# Fitting a minibinder to an HPr family phosphocarrier protein

A protein surface that mixes exposed nonpolar side chains with charges and open backbone poses a problem of exchange: a binder must make up for the hydrogen bonds of any water it displaces. Such a site was presented here by an HPr family phosphocarrier protein from Eubacteriales.

Target sequence: MRTCKILLNTVTDVKEFVSLVSGCTYEVGLVSGRYSVNAKSIMGVFSLDLSKPVTLCAHFDDTDRLFAELRKFKVA

Starting minibinder, 69 residues: GSEEEEYKRMKKFFQRNREALQEYVKKAGNKKLESILERLIEMIEKGSKDPEEFIKLFKEFFDLLMESS

All structures and binding outcomes described here came from computation, and none was measured. Each step changed the current lead, the best binder up to that point.

## 1. L21E/F62D

Two nonpolar binder residues became acids: L21 in helix 1, which touched target V11, and F62 in helix 3, which rested on target I42 and F46. The variant underperformed in silico and was dropped. No reliable pose emerged. Burying carboxylates against hydrocarbon was probably costly, though neither change was tested alone.

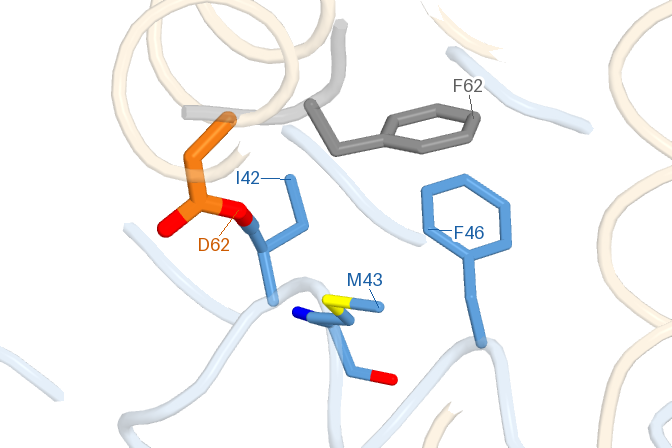
F62D beside target I42, M43 and F46, with the old side chain gray, the new one orange and target residues blue. Only one of the repeated predictions is pictured each time, with dashes for its possible hydrogen bonds; some don't hold up in repeat predictions, and the text doesn't count them.

## 2. E5R

This change reversed the charge of binder E5, a helix 1 residue without a steady target partner. In silico the variant roughly matched the starting design, which remained the current lead. Its placement was too uncertain to reveal what the arginine did.

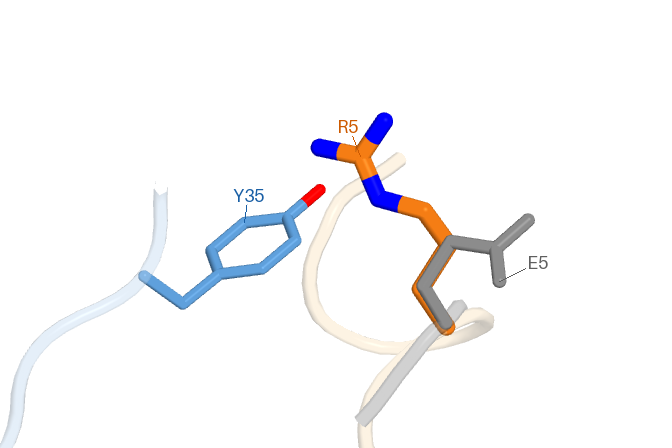
E5R near target Y35, with the variant laid onto the earlier pose.

## 3. E6M

Binder E6, lying against target S47 from helix 1, became methionine. The result outperformed the starting design in silico and became the current lead.

M6 kept the contact with target S47 and reached M43, suggesting that a flexible nonpolar chain suited this spot better than an acid. Binder R9 gained contacts with target S47 and L48, including a hydrogen bond to the S47 backbone, although helix 3 gave up some contacts.

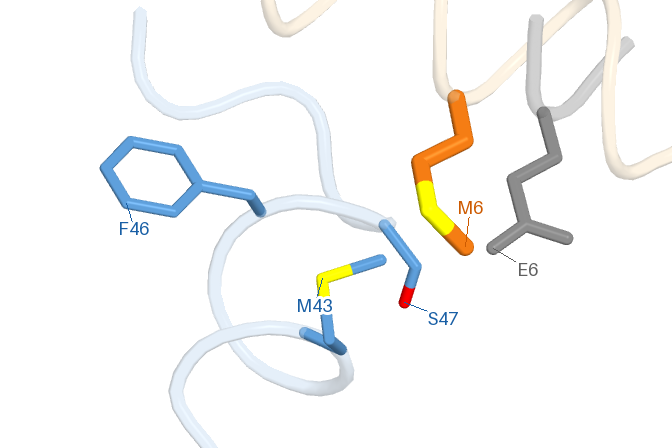
E6M with target M43, F46 and S47.

## 4. F13L/N17E/L65E

Before these changes, binder F13 lay among target T10, V11, V14 and F46, binder N17 hydrogen-bonded to the target backbone at N9 and V11, and binder L65 touched target K15. The variant underperformed badly in silico and was discarded. With no dependable pose, lost ring packing and an acid facing backbone carbonyls were only possible explanations.

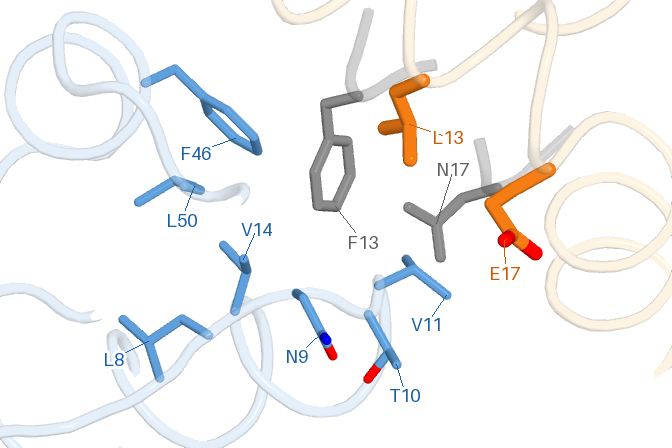
F13L/N17E laid onto the earlier pose, near target N9, V11, V14 and F46.

## 5. M6N

Asparagine replaced binder M6, which had spanned target M43 and S47. This change underperformed in silico, so methionine stayed. The complex could not be modelled with confidence, but a short polar amide would plausibly offer target M43 less than the thioether had.

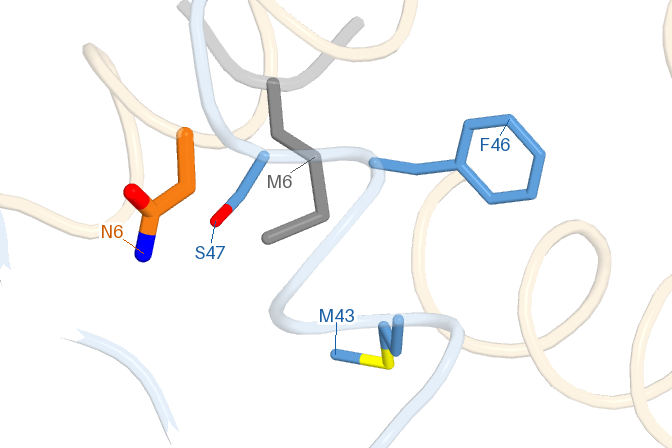
M6N with target M43, F46 and S47.

## 6. R9Y/F62Y/M66L

Binder R9 had run along target S47, L48 and D49. In helix 3, F62 had met target V11, I42 and F46, and binder M66 had covered target K15, V18 and S19. Their replacements together underperformed in silico and were not kept.

Binder Y9 lacked the hydrogen bond to the target S47 backbone, and binder L66 reached only target K15. Binder Y62 brought a hydroxyl toward nonpolar target V14, I42 and F46. Any of these could have contributed.

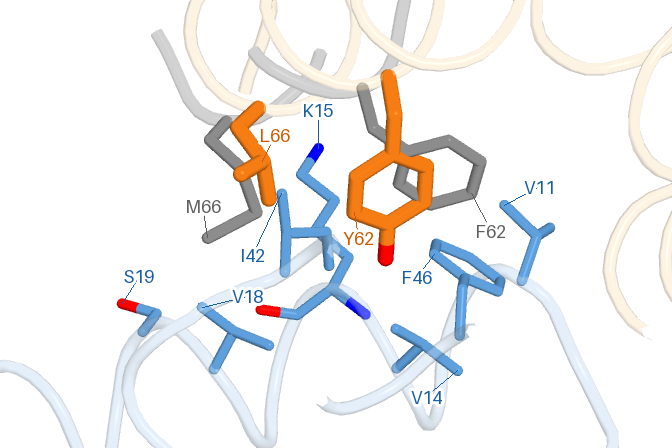
F62Y/M66L among target V14, K15, V18, S19, I42 and F46.

## 7. N17W/M66N/S69W

This step altered binder N17, bonded to the target backbone at N9 and V11, along with binder M66 and the terminal S69, which both engaged target K15. The current lead stayed, as the variant underperformed in silico. No clear pose was obtained, though an indole seemed unlikely to reproduce the compact amide's hydrogen bonds.

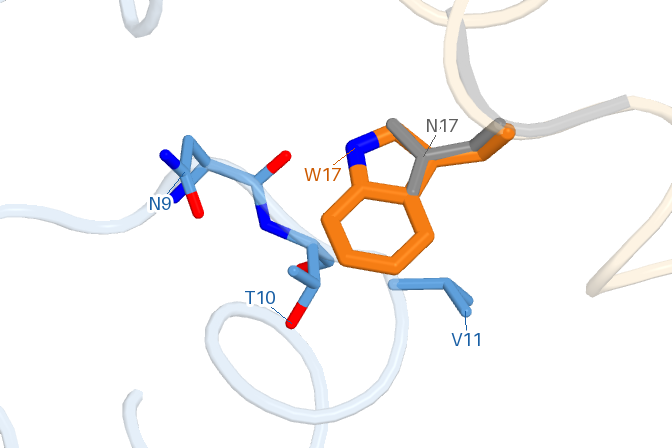
N17W laid onto the earlier pose, beside target N9, T10 and V11.

## 8. R16Q/Y24Q/K59Q

Glutamine replaced binder R16, Y24 and K59. The first had touched target N9 and S51, the second target K15, and the third target M43. The combination underperformed in silico and was set aside.

Binder Q24 hydrogen-bonded to target K15, and binder Q59 still met target M43. However, binder Q16 had no steady partner, and binder N17 also lost its bond to the target N9 backbone. Loosening around that loop may have outweighed the new bond.

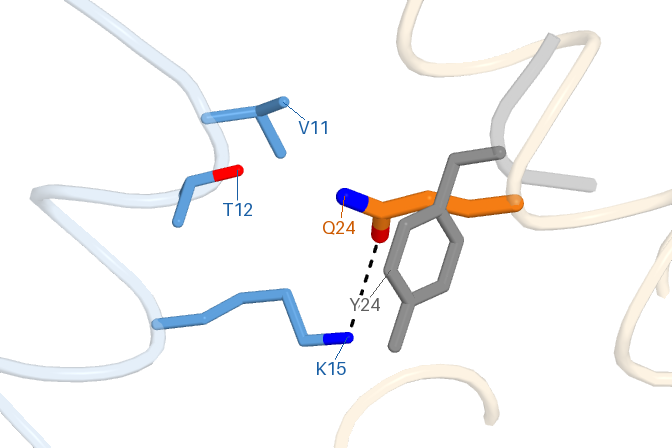
Y24Q with target V11, T12 and K15.

## 9. E5R/R9H/K11T

Of these helix 1 residues, only R9 had steadily engaged the target, along S47, L48 and D49. The variant outperformed the current lead in silico, and all three changes were carried forward.

Binder H9 hydrogen-bonded to the target backbone at both S47 and D49. Binder R5 lay against target Y35 and also bonded to the S47 backbone, while binder K12 gained a salt bridge to target D49. Binder T11 made no steady contact. The richer polar network probably helped, but E5R alone had brought no gain in step 2.

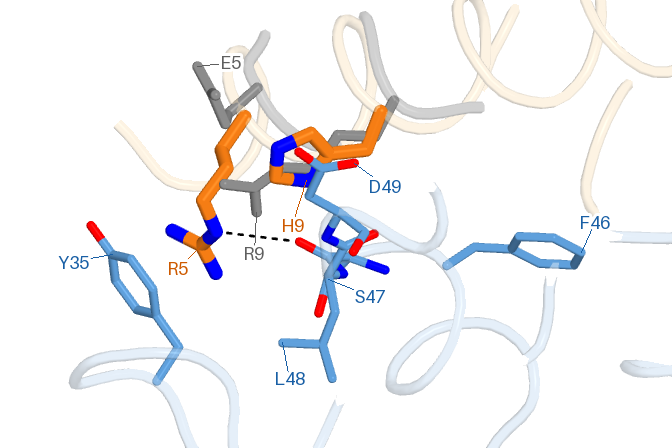
R9H and E5R with target Y35, S47, L48 and D49.

## 10. L21F/L65I/S68L

Binder L21 had touched target V11, while binder L65 and S68 had met target K15, the serine through a backbone hydrogen bond. In silico this trio of changes outperformed the current lead, and the variant took its place.

Binder F21 and I65 kept their predecessors' partners, and L68 had none. The unchanged binder F62 now also reached target V14 and K15, so the benefit may have come from snugger packing overall.

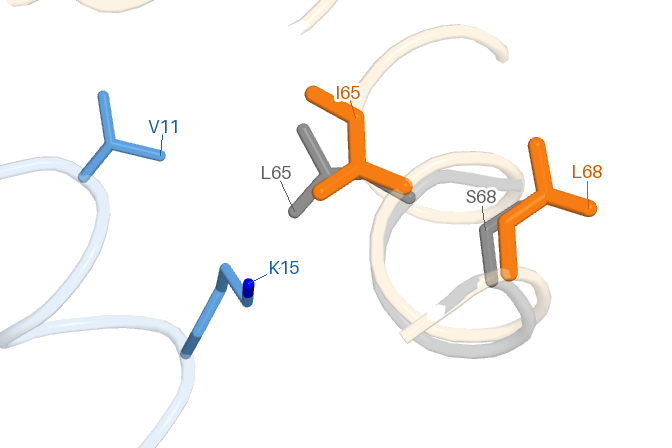
L65I/S68L near target V11 and K15.

## 11. N17H/F62Y

Histidine replaced binder N17 at the target's N9 and V11 backbone, and a hydroxyl was added to binder F62, which sat among target V14, K15, I42 and F46. The pair underperformed by a wide margin in silico and was rejected. No trustworthy pose resulted. Altered hydrogen-bond geometry or a buried hydroxyl could have been responsible.

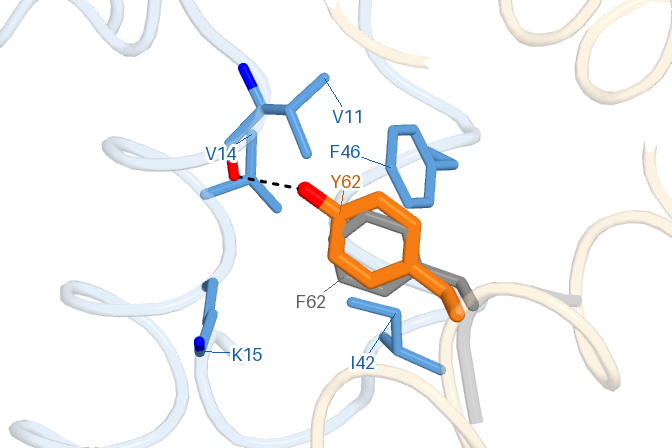
F62Y among target V11, V14, K15, I42 and F46.

## 12. R5L/F13Y/N17Q

Binder R5 had engaged target Y35 and S47, binder F13 had nestled among target T10, V11, V14, F46 and L50, and binder N17 had bonded to the adjoining target backbone. The variant greatly underperformed in silico, leaving the current lead in place.

Binder Y13 hydrogen-bonded to the target backbone from N9 to V11 but packed against only F46 and L50. Binder Q17 bonded only to target N9, and binder L5 lost the bond to target S47. The new hydrogen bonds apparently did not repay these losses.

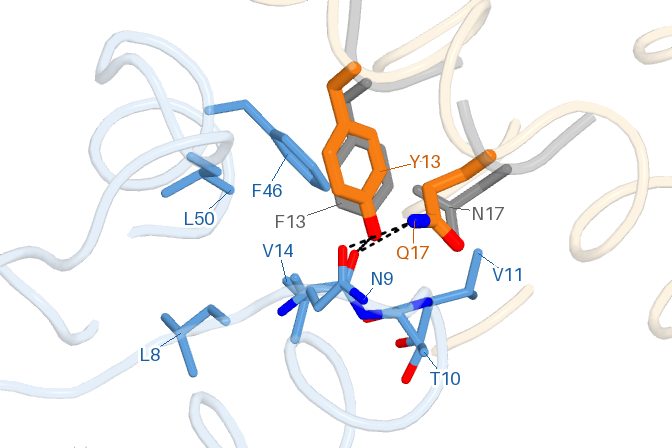
F13Y/N17Q with target N9, T10, V11, V14, F46 and L50.

## 13. Y24W/F62E

Binder Y24, which only grazed target K15, became tryptophan, and binder F62, against target V14, K15, I42 and F46, became glutamate. In silico the design underperformed severely, and it was abandoned. Its pose was unresolved, but a charge facing that largely nonpolar patch was a likely liability, as in step 1.

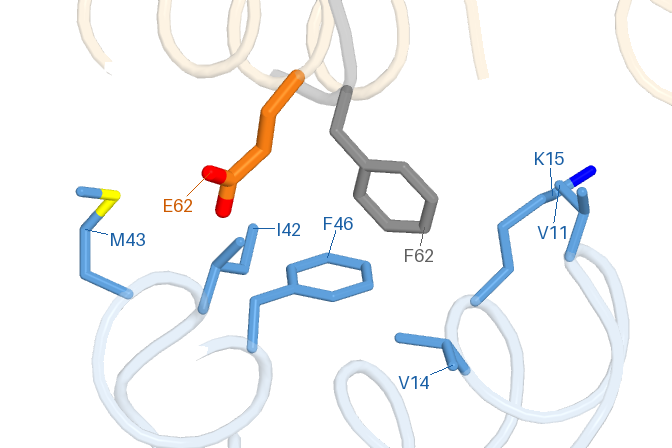
F62E laid onto the earlier pose, near target V14, K15, I42 and F46.

## 14. M10I/L33M

Binder M10 in helix 1 had touched target M43 and F46, whereas binder L33 in helix 2 had no steady target contact. Having outperformed its parent in silico, this variant became the current lead.

Binder I10 touched only target F46, and binder M33 stayed off the interface, so their own contacts did not explain the gain. Elsewhere, binder Y24 and F62 reached target V11, and the tyrosine hydrogen-bonded to target T12, perhaps through a small settling of the helices.

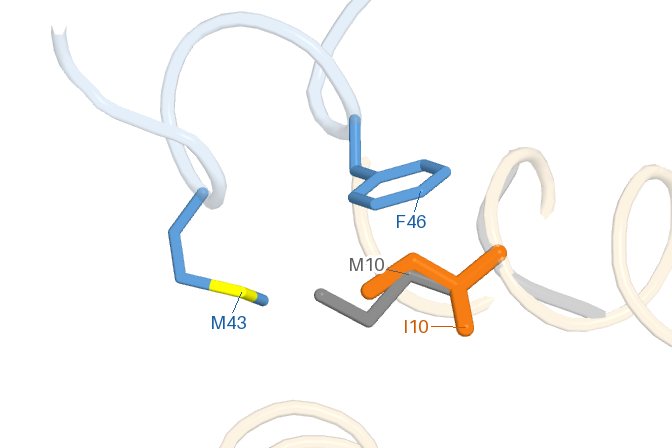
M10I with target M43 and F46.

## 15. R5Y/F13L/F62Q

These changes removed binder R5 from target Y35 and S47, together with the rings of binder F13 and F62, which shared target V11, V14 and F46. The result underperformed heavily in silico and was not retained.

The binder shifted, with L13 now on target M43, F46 and S47. Binder Q62 met target I42 and M43, and binder Y5 had no steady partner. The rings had probably helped hold the helices in register.

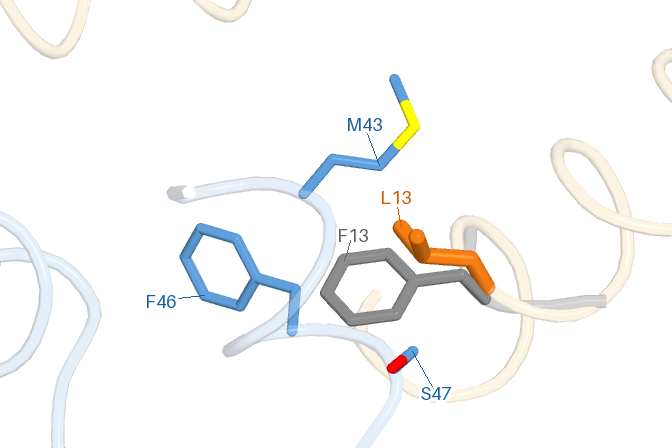
F13L near target M43, F46 and S47, with the old binder laid onto the new pose.

## 16. Y24I/S69P

Binder Y24 had contacted target V11, T12 and K15, while binder S69 merely brushed that lysine. The variant performed about level with the current lead in silico and was not adopted. Binder I24 kept only target V11, and binder P69 remained marginal. New backbone hydrogen bonds between binder I65 and L68 and target K15 may have compensated.

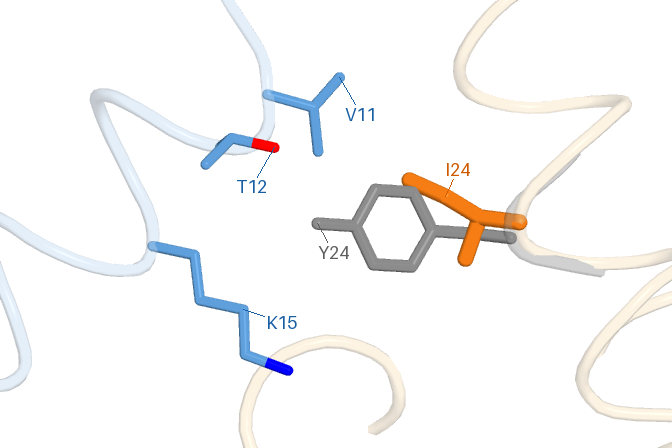
Y24I with target V11, T12 and K15.

## 17. F13M

Methionine replaced binder F13 amid target T10, V11, V14, F46 and L50. This single change underperformed sharply in silico, and phenylalanine was retained.

Binder M13 touched only target F46 and S47, and the pose moved, costing binder R5 and M6 their contacts with target S47. Nonpolar character alone seemed insufficient here without the breadth and rigidity of the ring.

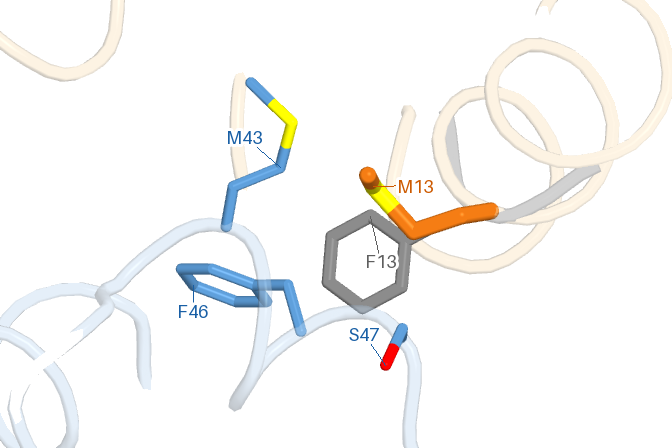
F13M near target M43, F46 and S47, with the old binder laid onto the new pose.

## 18. R16E/Y24F

Binder R16, which bonded to target N9 and touched S51, became an acid, and binder Y24, bonded to target T12, lost its hydroxyl. In silico the variant was comparable to the current lead, which stayed. Binder E16 only skimmed target S51, and binder F24 had no steady contact, suggesting that the lost bonds were dispensable in this setting.

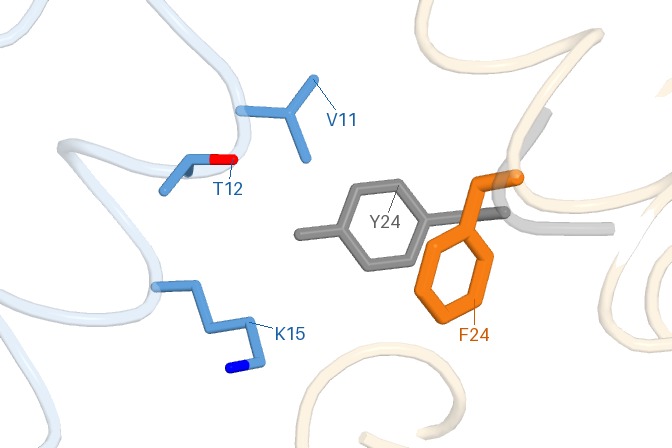
Y24F with target V11, T12 and K15.

## What the predictions favored

The best design came from step 14 and far outperformed the start in silico. It carried E5R/E6M/R9H/M10I/K11T/L21F/L33M/L65I/S68L, and its interface was predicted with confidence.

Final sequence: GSEERMYKHITKFFQRNREAFQEYVKKAGNKKMESILERLIEMIEKGSKDPEEFIKLFKEFFDLIMELS

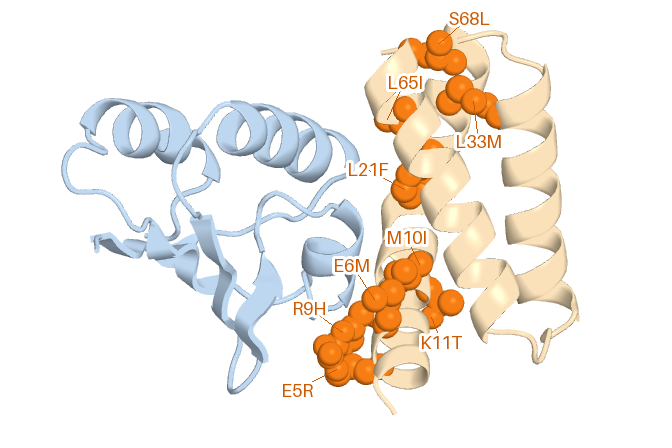
The final complex, with the target pale blue, the binder pale orange and side chains that differ from the start as orange spheres.

The predictions favored a nonpolar center, with binder F13 and F62 over target V11, V14 and F46, flanked by binder I10, F21, F58 and M66. The case for phenylalanine was firmest at position 13, since position 62 was never changed alone. At binder position 6, beside target M43, methionine was preferred to an acid or a short amide.

Around this center, the favored design paired polar side chains with target backbone: binder R5 and H9 at target S47 and D49, and binder N17 at target N9. Binder K12 complemented the charge of target D49, while binder positions 16, 24 and 69 tolerated some substitution. The predictions argued against combinations that replaced binder N17 or put a charge or polar group at position 62, and most clearly against giving up the plain aromatic ring at position 13.